Q: What is the target, and where does the binder sit?

A: The target is YsnE, a putative N-acetyltransferase. A nanobody covers a site made mainly of helices and loops, with charged and hydrophobic side chains intermixed. All structures and binding effects here are computed predictions, not measurements.

Q: The target sequence is: MSITIALEPPRQEGVLRLLDMSDTYAQSLYPPESNHLVEVSTLEKPTVNFFVARNDSAIVGCCALVEVGDGTAEIKRMFVDPAARGLKVASKLMNALEAAAAEKKLRAVRLETGIYQPEAIALYRKYGYVEIEPFGGYLPDPLSLFMEKRLS

The starting nanobody is: QVQLQESGGGLVQAGGSLRLSCAASGNIYSNNFMGWYRQAPGKEREFVASINSNGRPFYADSVKGRFTISRDNAKNTVYLQMNSLKPEDTAVYYCAVEQPISPRSYRWTVYWGQGTQVTVSS

Numbering runs sequentially along each chain, not by an antibody scheme. Binder Ser50, in CDR2, grazes target Arg17. Would Ser50→Leu be worth keeping?

A: No, predicted binding declines. The variant has no reliable pose, so any reason is tentative, but leucine may need more room than this position offers.

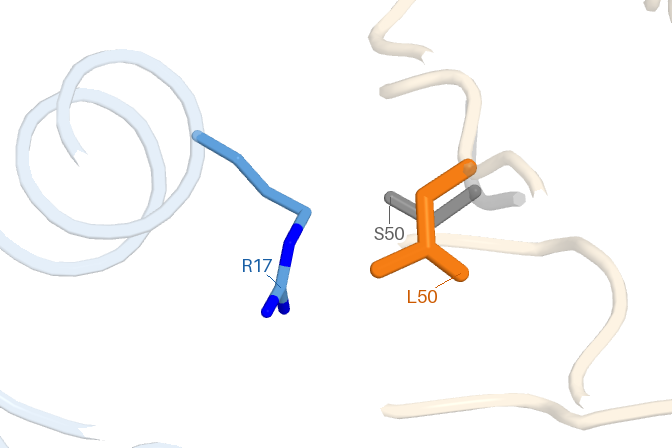
Ser50→Leu beside target Arg17, with the old side chain gray, the new one orange and target residues blue. Only one of the repeated predictions is pictured each time, with dashes for its possible hydrogen bonds; the discussion ignores those that don't recur across predictions.

Q: Binder Val110, in CDR3, rests against target Pro82 and Ala83. Is the Val110→Ile variant predicted to be the better binder?

A: No, it is predicted worse. Its placement on the target is uncertain; perhaps even one extra carbon upsets a close fit.

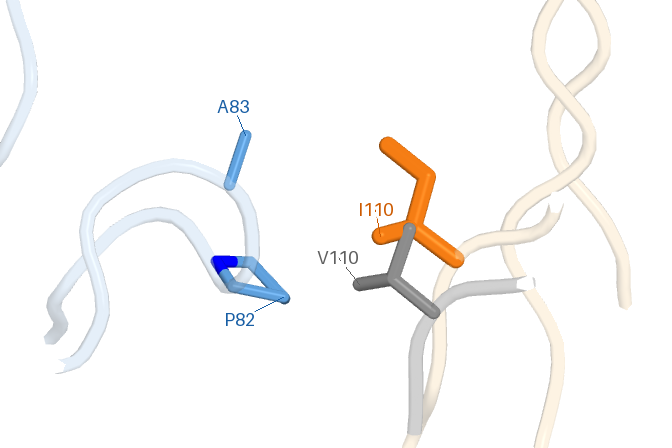
Val110→Ile beside target Pro82 and Ala83.

Q: Binder Phe33, in CDR1, lies against target Asp20, Met21 and Thr24, while Gly55 in CDR2 has no stable contact. Do Phe33→Tyr and Gly55→Arg give better affinity than the starting design has?

A: Yes, far better predicted affinity, and this variant becomes the current lead. Tyr33 still touches Asp20 and Met21, and adds hydrogen bonds to their backbones and to the Asp20 and Thr24 side chains. Arg55 finds no regular partner. The new hydroxyl is the likelier cause, though this pair cannot separate the two mutations.

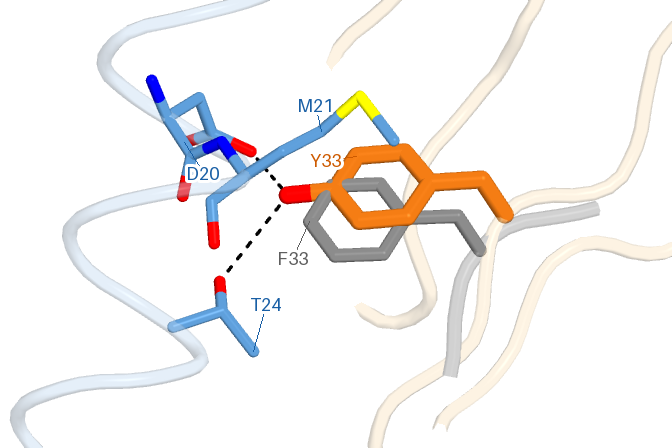
Phe33→Tyr beside target Asp20, Met21 and Thr24.

Q: Binder Arg107, in CDR3, forms a salt bridge with target Glu119. Is binding impaired by Arg107→Gly?

A: Not at all; predicted binding is greatly enhanced, and Gly107 joins Tyr33 and Arg55 in the current lead. The salt bridge goes, and Gly107 takes over from binder Tyr106 in making a backbone hydrogen bond to target Tyr25. Binder Glu98 gains a hydrogen bond to the target's Ala83 backbone, and binder Trp108 reaches target Phe79. Glycine's flexibility may let the loop settle more closely.

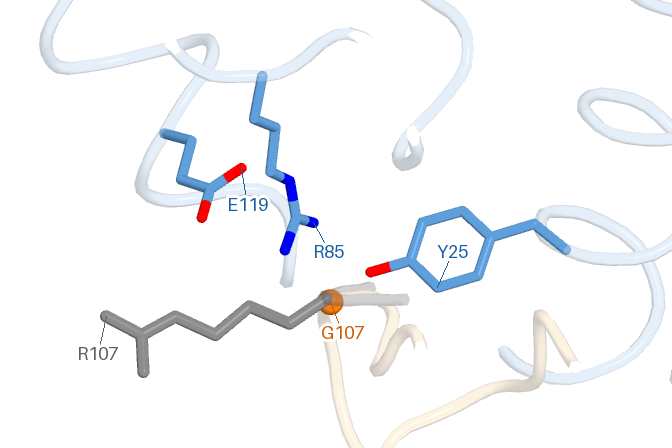
Arg107→Gly with target Tyr25, Arg85 and Glu119.

Q: Binder Asn52, in CDR2, hydrogen-bonds to target Asp20. Would Asn52→Arg be worth adopting?

A: No, modelled binding declines. Arg52 makes a salt bridge with Asp20 and a hydrogen bond to target Thr24, but CDR3 loses its Ala83 hydrogen bond and Phe79 contact. Accommodating the long side chain may shift the binder, costing more than the charge pair provides.

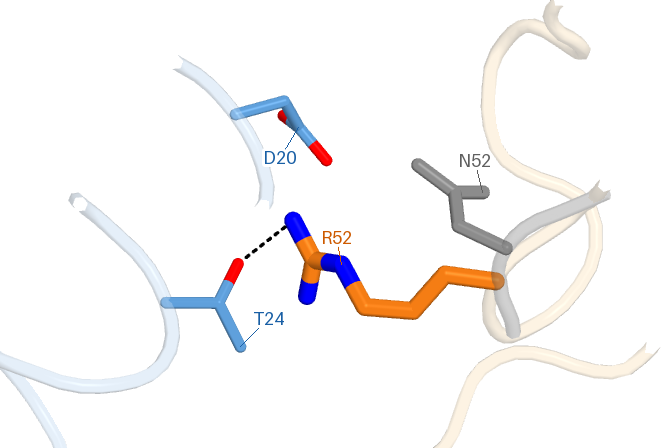
Asn52→Arg beside target Asp20 and Thr24.

Q: Binder Tyr33 hydrogen-bonds to target Asp20, Met21 and Thr24. Is the Tyr33→Phe variant predicted to bind better?

A: No, far worse. Phenylalanine touches all three residues but forms none of those hydrogen bonds, and binder Glu98 loses its bond to target Ala83. Since Arg55 stays, this isolates the value of the hydroxyl.

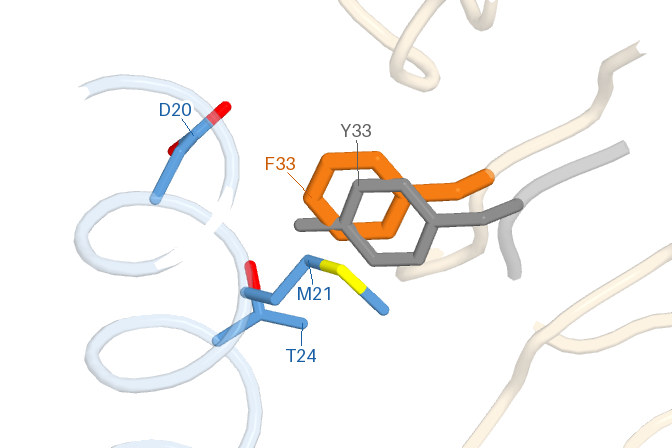
Tyr33→Phe beside target Asp20, Met21 and Thr24.

Q: Binder Tyr59, in CDR2, and Gly107 make backbone hydrogen bonds to target Glu13 and Tyr25, respectively. Do Tyr59→Phe and Gly107→Lys improve on the current lead's affinity?

A: No, predicted affinity is poorer. Phe59 keeps its bond. Lys107 restores the salt bridge to target Glu119, but the Ala83 bond and Phe79 contact disappear. This resembles the earlier arginine arrangement, which points toward lysine without isolating it.

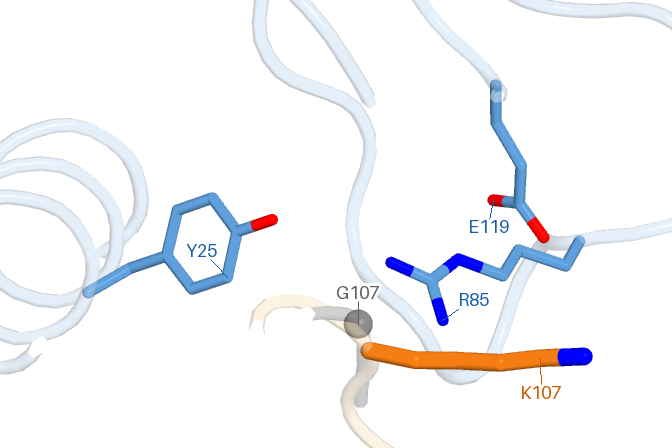
Gly107→Lys with target Tyr25, Arg85 and Glu119.

Q: Binder Ser50 still only brushes target Arg17. Is binding impaired by Ser50→Trp?

A: Yes, severely, in the prediction. No dependable pose emerges. Together with the leucine result, this suggests that bulky side chains fit poorly here.

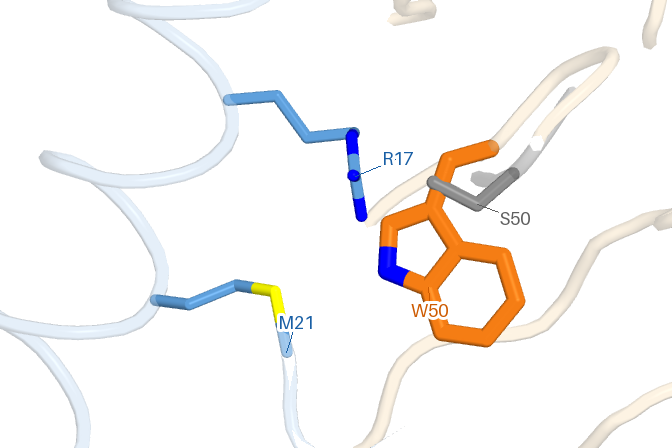
Ser50→Trp with target Arg17 and Met21.

Q: Binder Phe58, in CDR2, covers target Leu16, Arg17 and Asp20, and binder Val110 meets Pro82 and Ala83. Would Phe58→Tyr with Val110→Phe be worth keeping?

A: No, predicted binding falls sharply. Tyr58 keeps the same partners, but Phe110 loses Pro82, and CDR3's hydrogen bonds to target Ala83 and Arg85 vanish. Crowding at 110 would fit the isoleucine result, although Tyr58 may contribute.

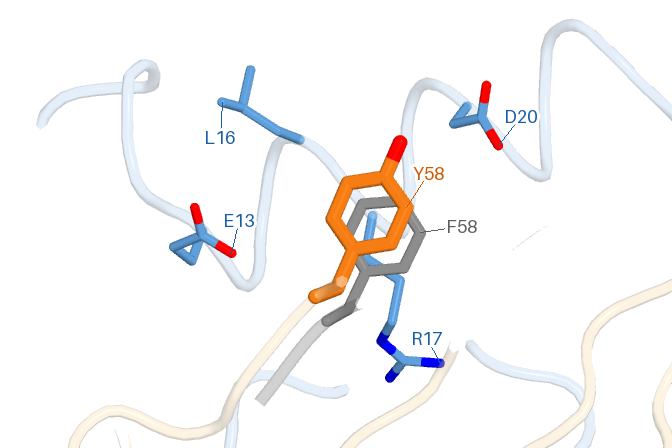
Phe58→Tyr with target Glu13, Leu16, Arg17 and Asp20.

Q: Binder Glu98, in CDR3, touches target Met21 and bonds to the Ala83 backbone, but sits near Asp81, another negative charge. Is the Glu98→His variant predicted to be the better binder?

A: No, much worse. His98 touches target Met21 and Pro82 and removes the like-charge pairing, but lacks the Ala83 bond, while binder Asn31 loses contact with target Thr24. The rigid, polar ring may offer too little in exchange.

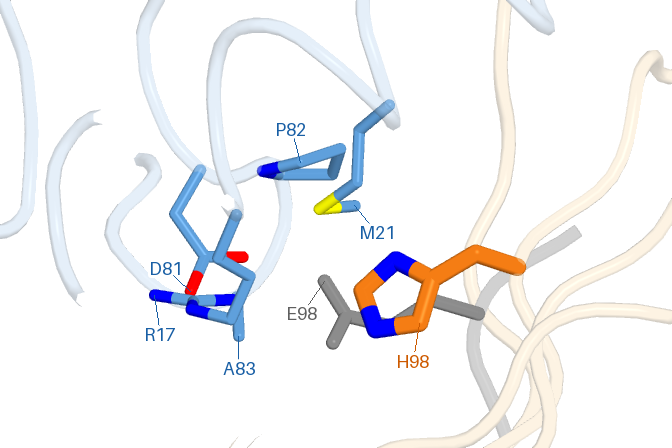
Glu98→His with target Arg17, Met21, Asp81, Pro82 and Ala83.

Q: Binder Trp108, in CDR3, nestles among target Met21, Tyr25, Phe79 and Pro82, with a backbone hydrogen bond to Arg85. Does Trp108→Asn give better affinity?

A: No, computed affinity is far poorer. The binder cannot be placed reliably, plausibly because a small polar side chain cannot cover that hydrophobic patch.

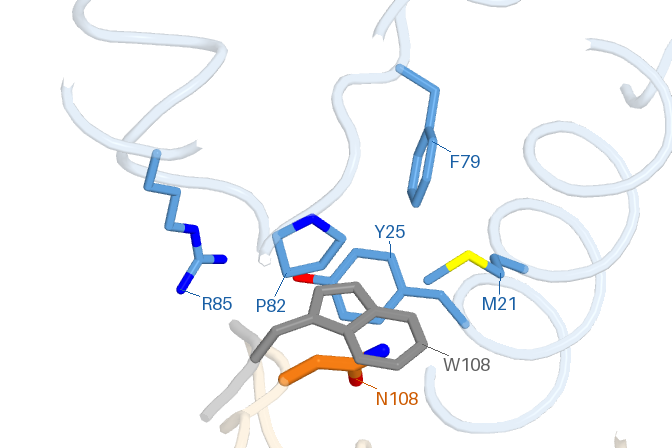
Trp108→Asn with target Met21, Tyr25, Phe79, Pro82 and Arg85.

Q: Binder Tyr33 bonds to target Asp20, Met21 and Thr24, and binder Glu98 to Ala83, near Asp81. Is binding impaired by Tyr33→Phe together with Glu98→Ile?

A: No, predicted binding is roughly preserved, and the current lead stays. Both positions lose their hydrogen bonds, while Ile98 lies against target Met21 and Pro82. Because Tyr33→Phe alone is so costly, isoleucine appears to compensate. It may relieve charge repulsion while suiting those nonpolar neighbors better than histidine, though the contacts alone do not distinguish the two.

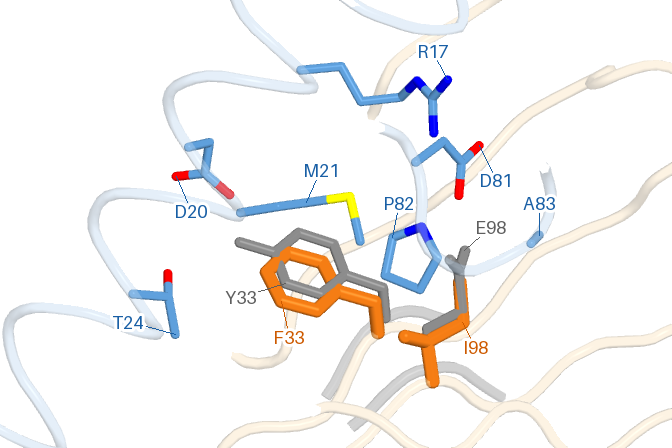
Tyr33→Phe and Glu98→Ile with target Arg17, Asp20, Met21, Thr24, Asp81, Pro82 and Ala83.

Q: Binder Asn31, in CDR1, touches target Thr24, and the Gly107 backbone bonds to target Tyr25. Would Asn31→Leu with Gly107→Gln be worth adopting?

A: No, expected binding drops steeply. Leu31 still touches Thr24. Gln107 hydrogen-bonds to target Glu119, and the Ala83 bond is lost. As with arginine and lysine, a side chain at 107 may hold the loop less favorably, but leucine's share is unknown.

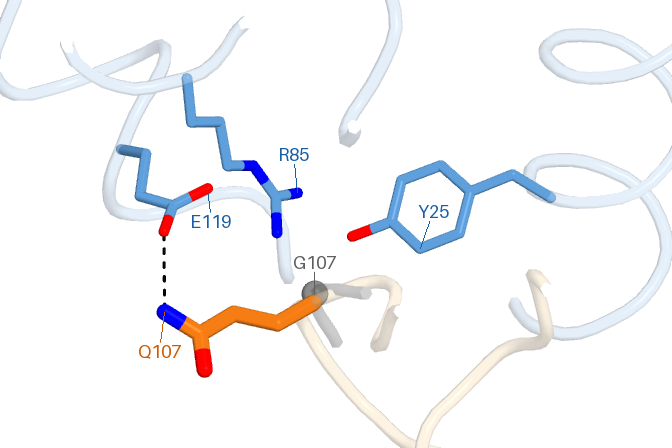
Gly107→Gln with target Tyr25, Arg85 and Glu119.

Q: Binder Arg104, in CDR3, has no lasting target contact, whereas Tyr33 has its hydrogen bonds around target Asp20. Is the variant with Tyr33→Phe and Arg104→Val predicted to bind better?

A: No, far worse. Val104 also has no consistent partner, and Phe33 merely rests against target Asp20 and Met21. The missing hydroxyl is probably explanation enough.

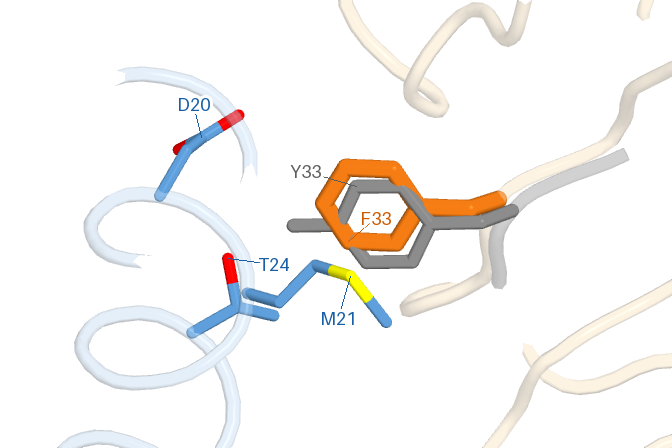
Tyr33→Phe with target Asp20, Met21 and Thr24.

Q: Binder Ser105, in CDR3, skims target Tyr25 and Leu29, while Trp108 covers the patch that includes target Phe79. Do Ser105→Val and Trp108→Phe give better affinity than the current lead has?

A: No, much poorer predicted affinity. Val105 only grazes Leu29. Phe108 retains target Met21, Tyr25 and Pro82 but misses Phe79, and the Arg85 and Ala83 hydrogen bonds go. The smaller ring may underfill the patch, though neither mutation is tested alone.

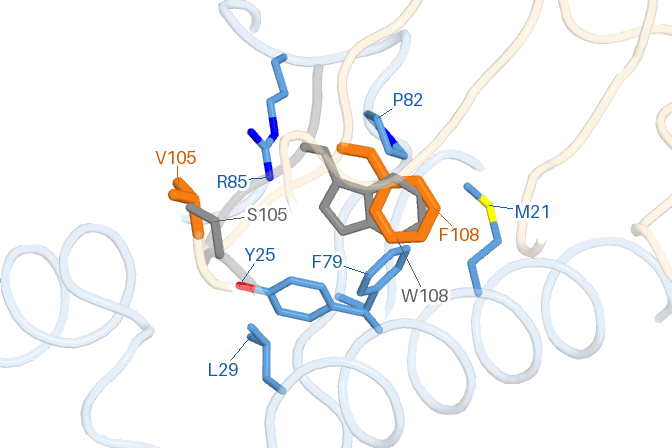
Trp108→Phe and Ser105→Val with target Met21, Tyr25, Leu29, Phe79, Pro82 and Arg85.

Q: Binder Pro57, in CDR2, lightly contacts target Glu13, as binder Ser105 does Tyr25 and Leu29. Is binding impaired by Pro57→Met with Ser105→Leu?

A: Yes, it is predicted to suffer. Met57 remains peripheral. Leu105 makes a backbone hydrogen bond to Tyr25 and leans on target Tyr116. Binder Tyr106 trades its packing against Tyr116 for a backbone hydrogen bond, and the Ala83 bond is lost. CDR3 seems to rearrange at a net cost, though removing proline could also matter.

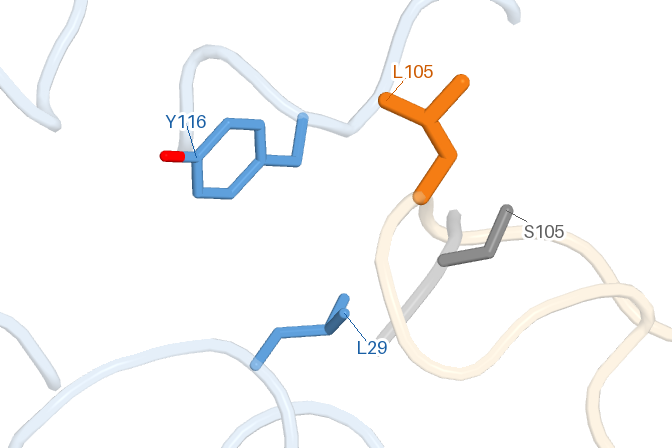
Ser105→Leu beside target Leu29 and Tyr116.

Q: Binder Tyr33 both touches and hydrogen-bonds to target Asp20 and Met21, and also bonds to Thr24. Would Tyr33→Thr be worth keeping?

A: No, modelled binding declines greatly. Thr33 scarcely reaches Met21, and the Ala83 bond disappears too. The hydroxyl apparently needs tyrosine's ring to carry it to the helix.

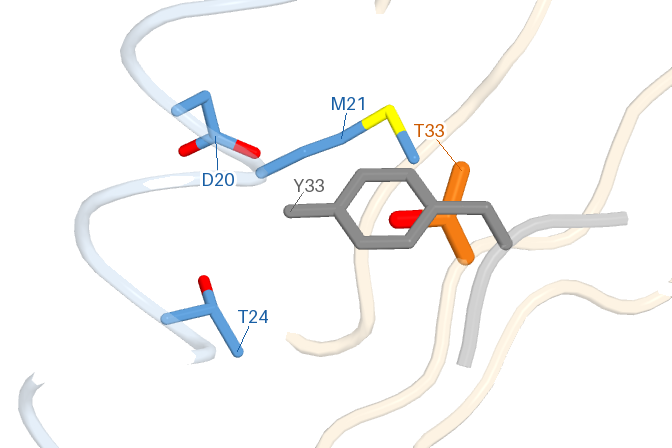
Tyr33→Thr with target Asp20, Met21 and Thr24.

Q: Which design is best overall?

A: The one carrying Phe33→Tyr, Gly55→Arg and Arg107→Gly. It is predicted to bind far better than the start, with a confidently modelled interface.

Its sequence is: QVQLQESGGGLVQAGGSLRLSCAASGNIYSNNYMGWYRQAPGKEREFVASINSNRRPFYADSVKGRFTISRDNAKNTVYLQMNSLKPEDTAVYYCAVEQPISPRSYGWTVYWGQGTQVTVSS

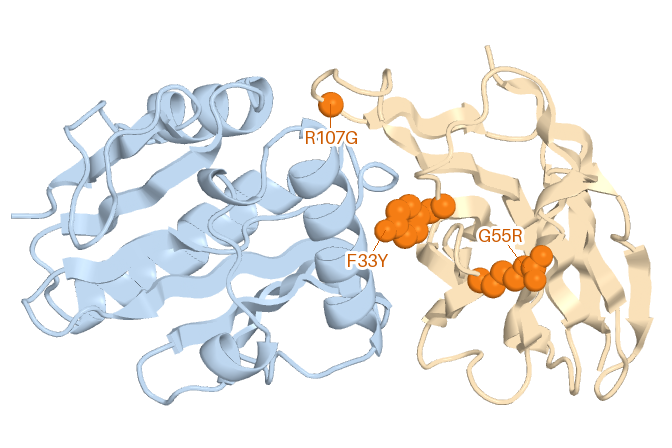
The final complex, with the target pale blue, the binder pale orange and side chains that differ from the start as orange spheres.

Q: What does this target want from a binder?

A: The predictions favor tyrosine at binder position 33, hydrogen-bonding to target Asp20, Met21 and Thr24, and tryptophan at 108, covering target Met21, Tyr25, Phe79 and Pro82. They favor glycine at 107, even at the price of a salt bridge, and compact residues at Ser50, Asn52 and Val110. Glutamate at 98 supplies a hydrogen bond to the target backbone; isoleucine looks promising there, but is seen only alongside Phe33. Binder Arg55 has no demonstrated role.

The changes to avoid, by these predictions, are removing or shortening the reach of the hydroxyl at 33, shrinking 108, adding bulk at 50 or 110, placing histidine at 98, and extending long side chains from 52 or 107 toward the target's acidic residues.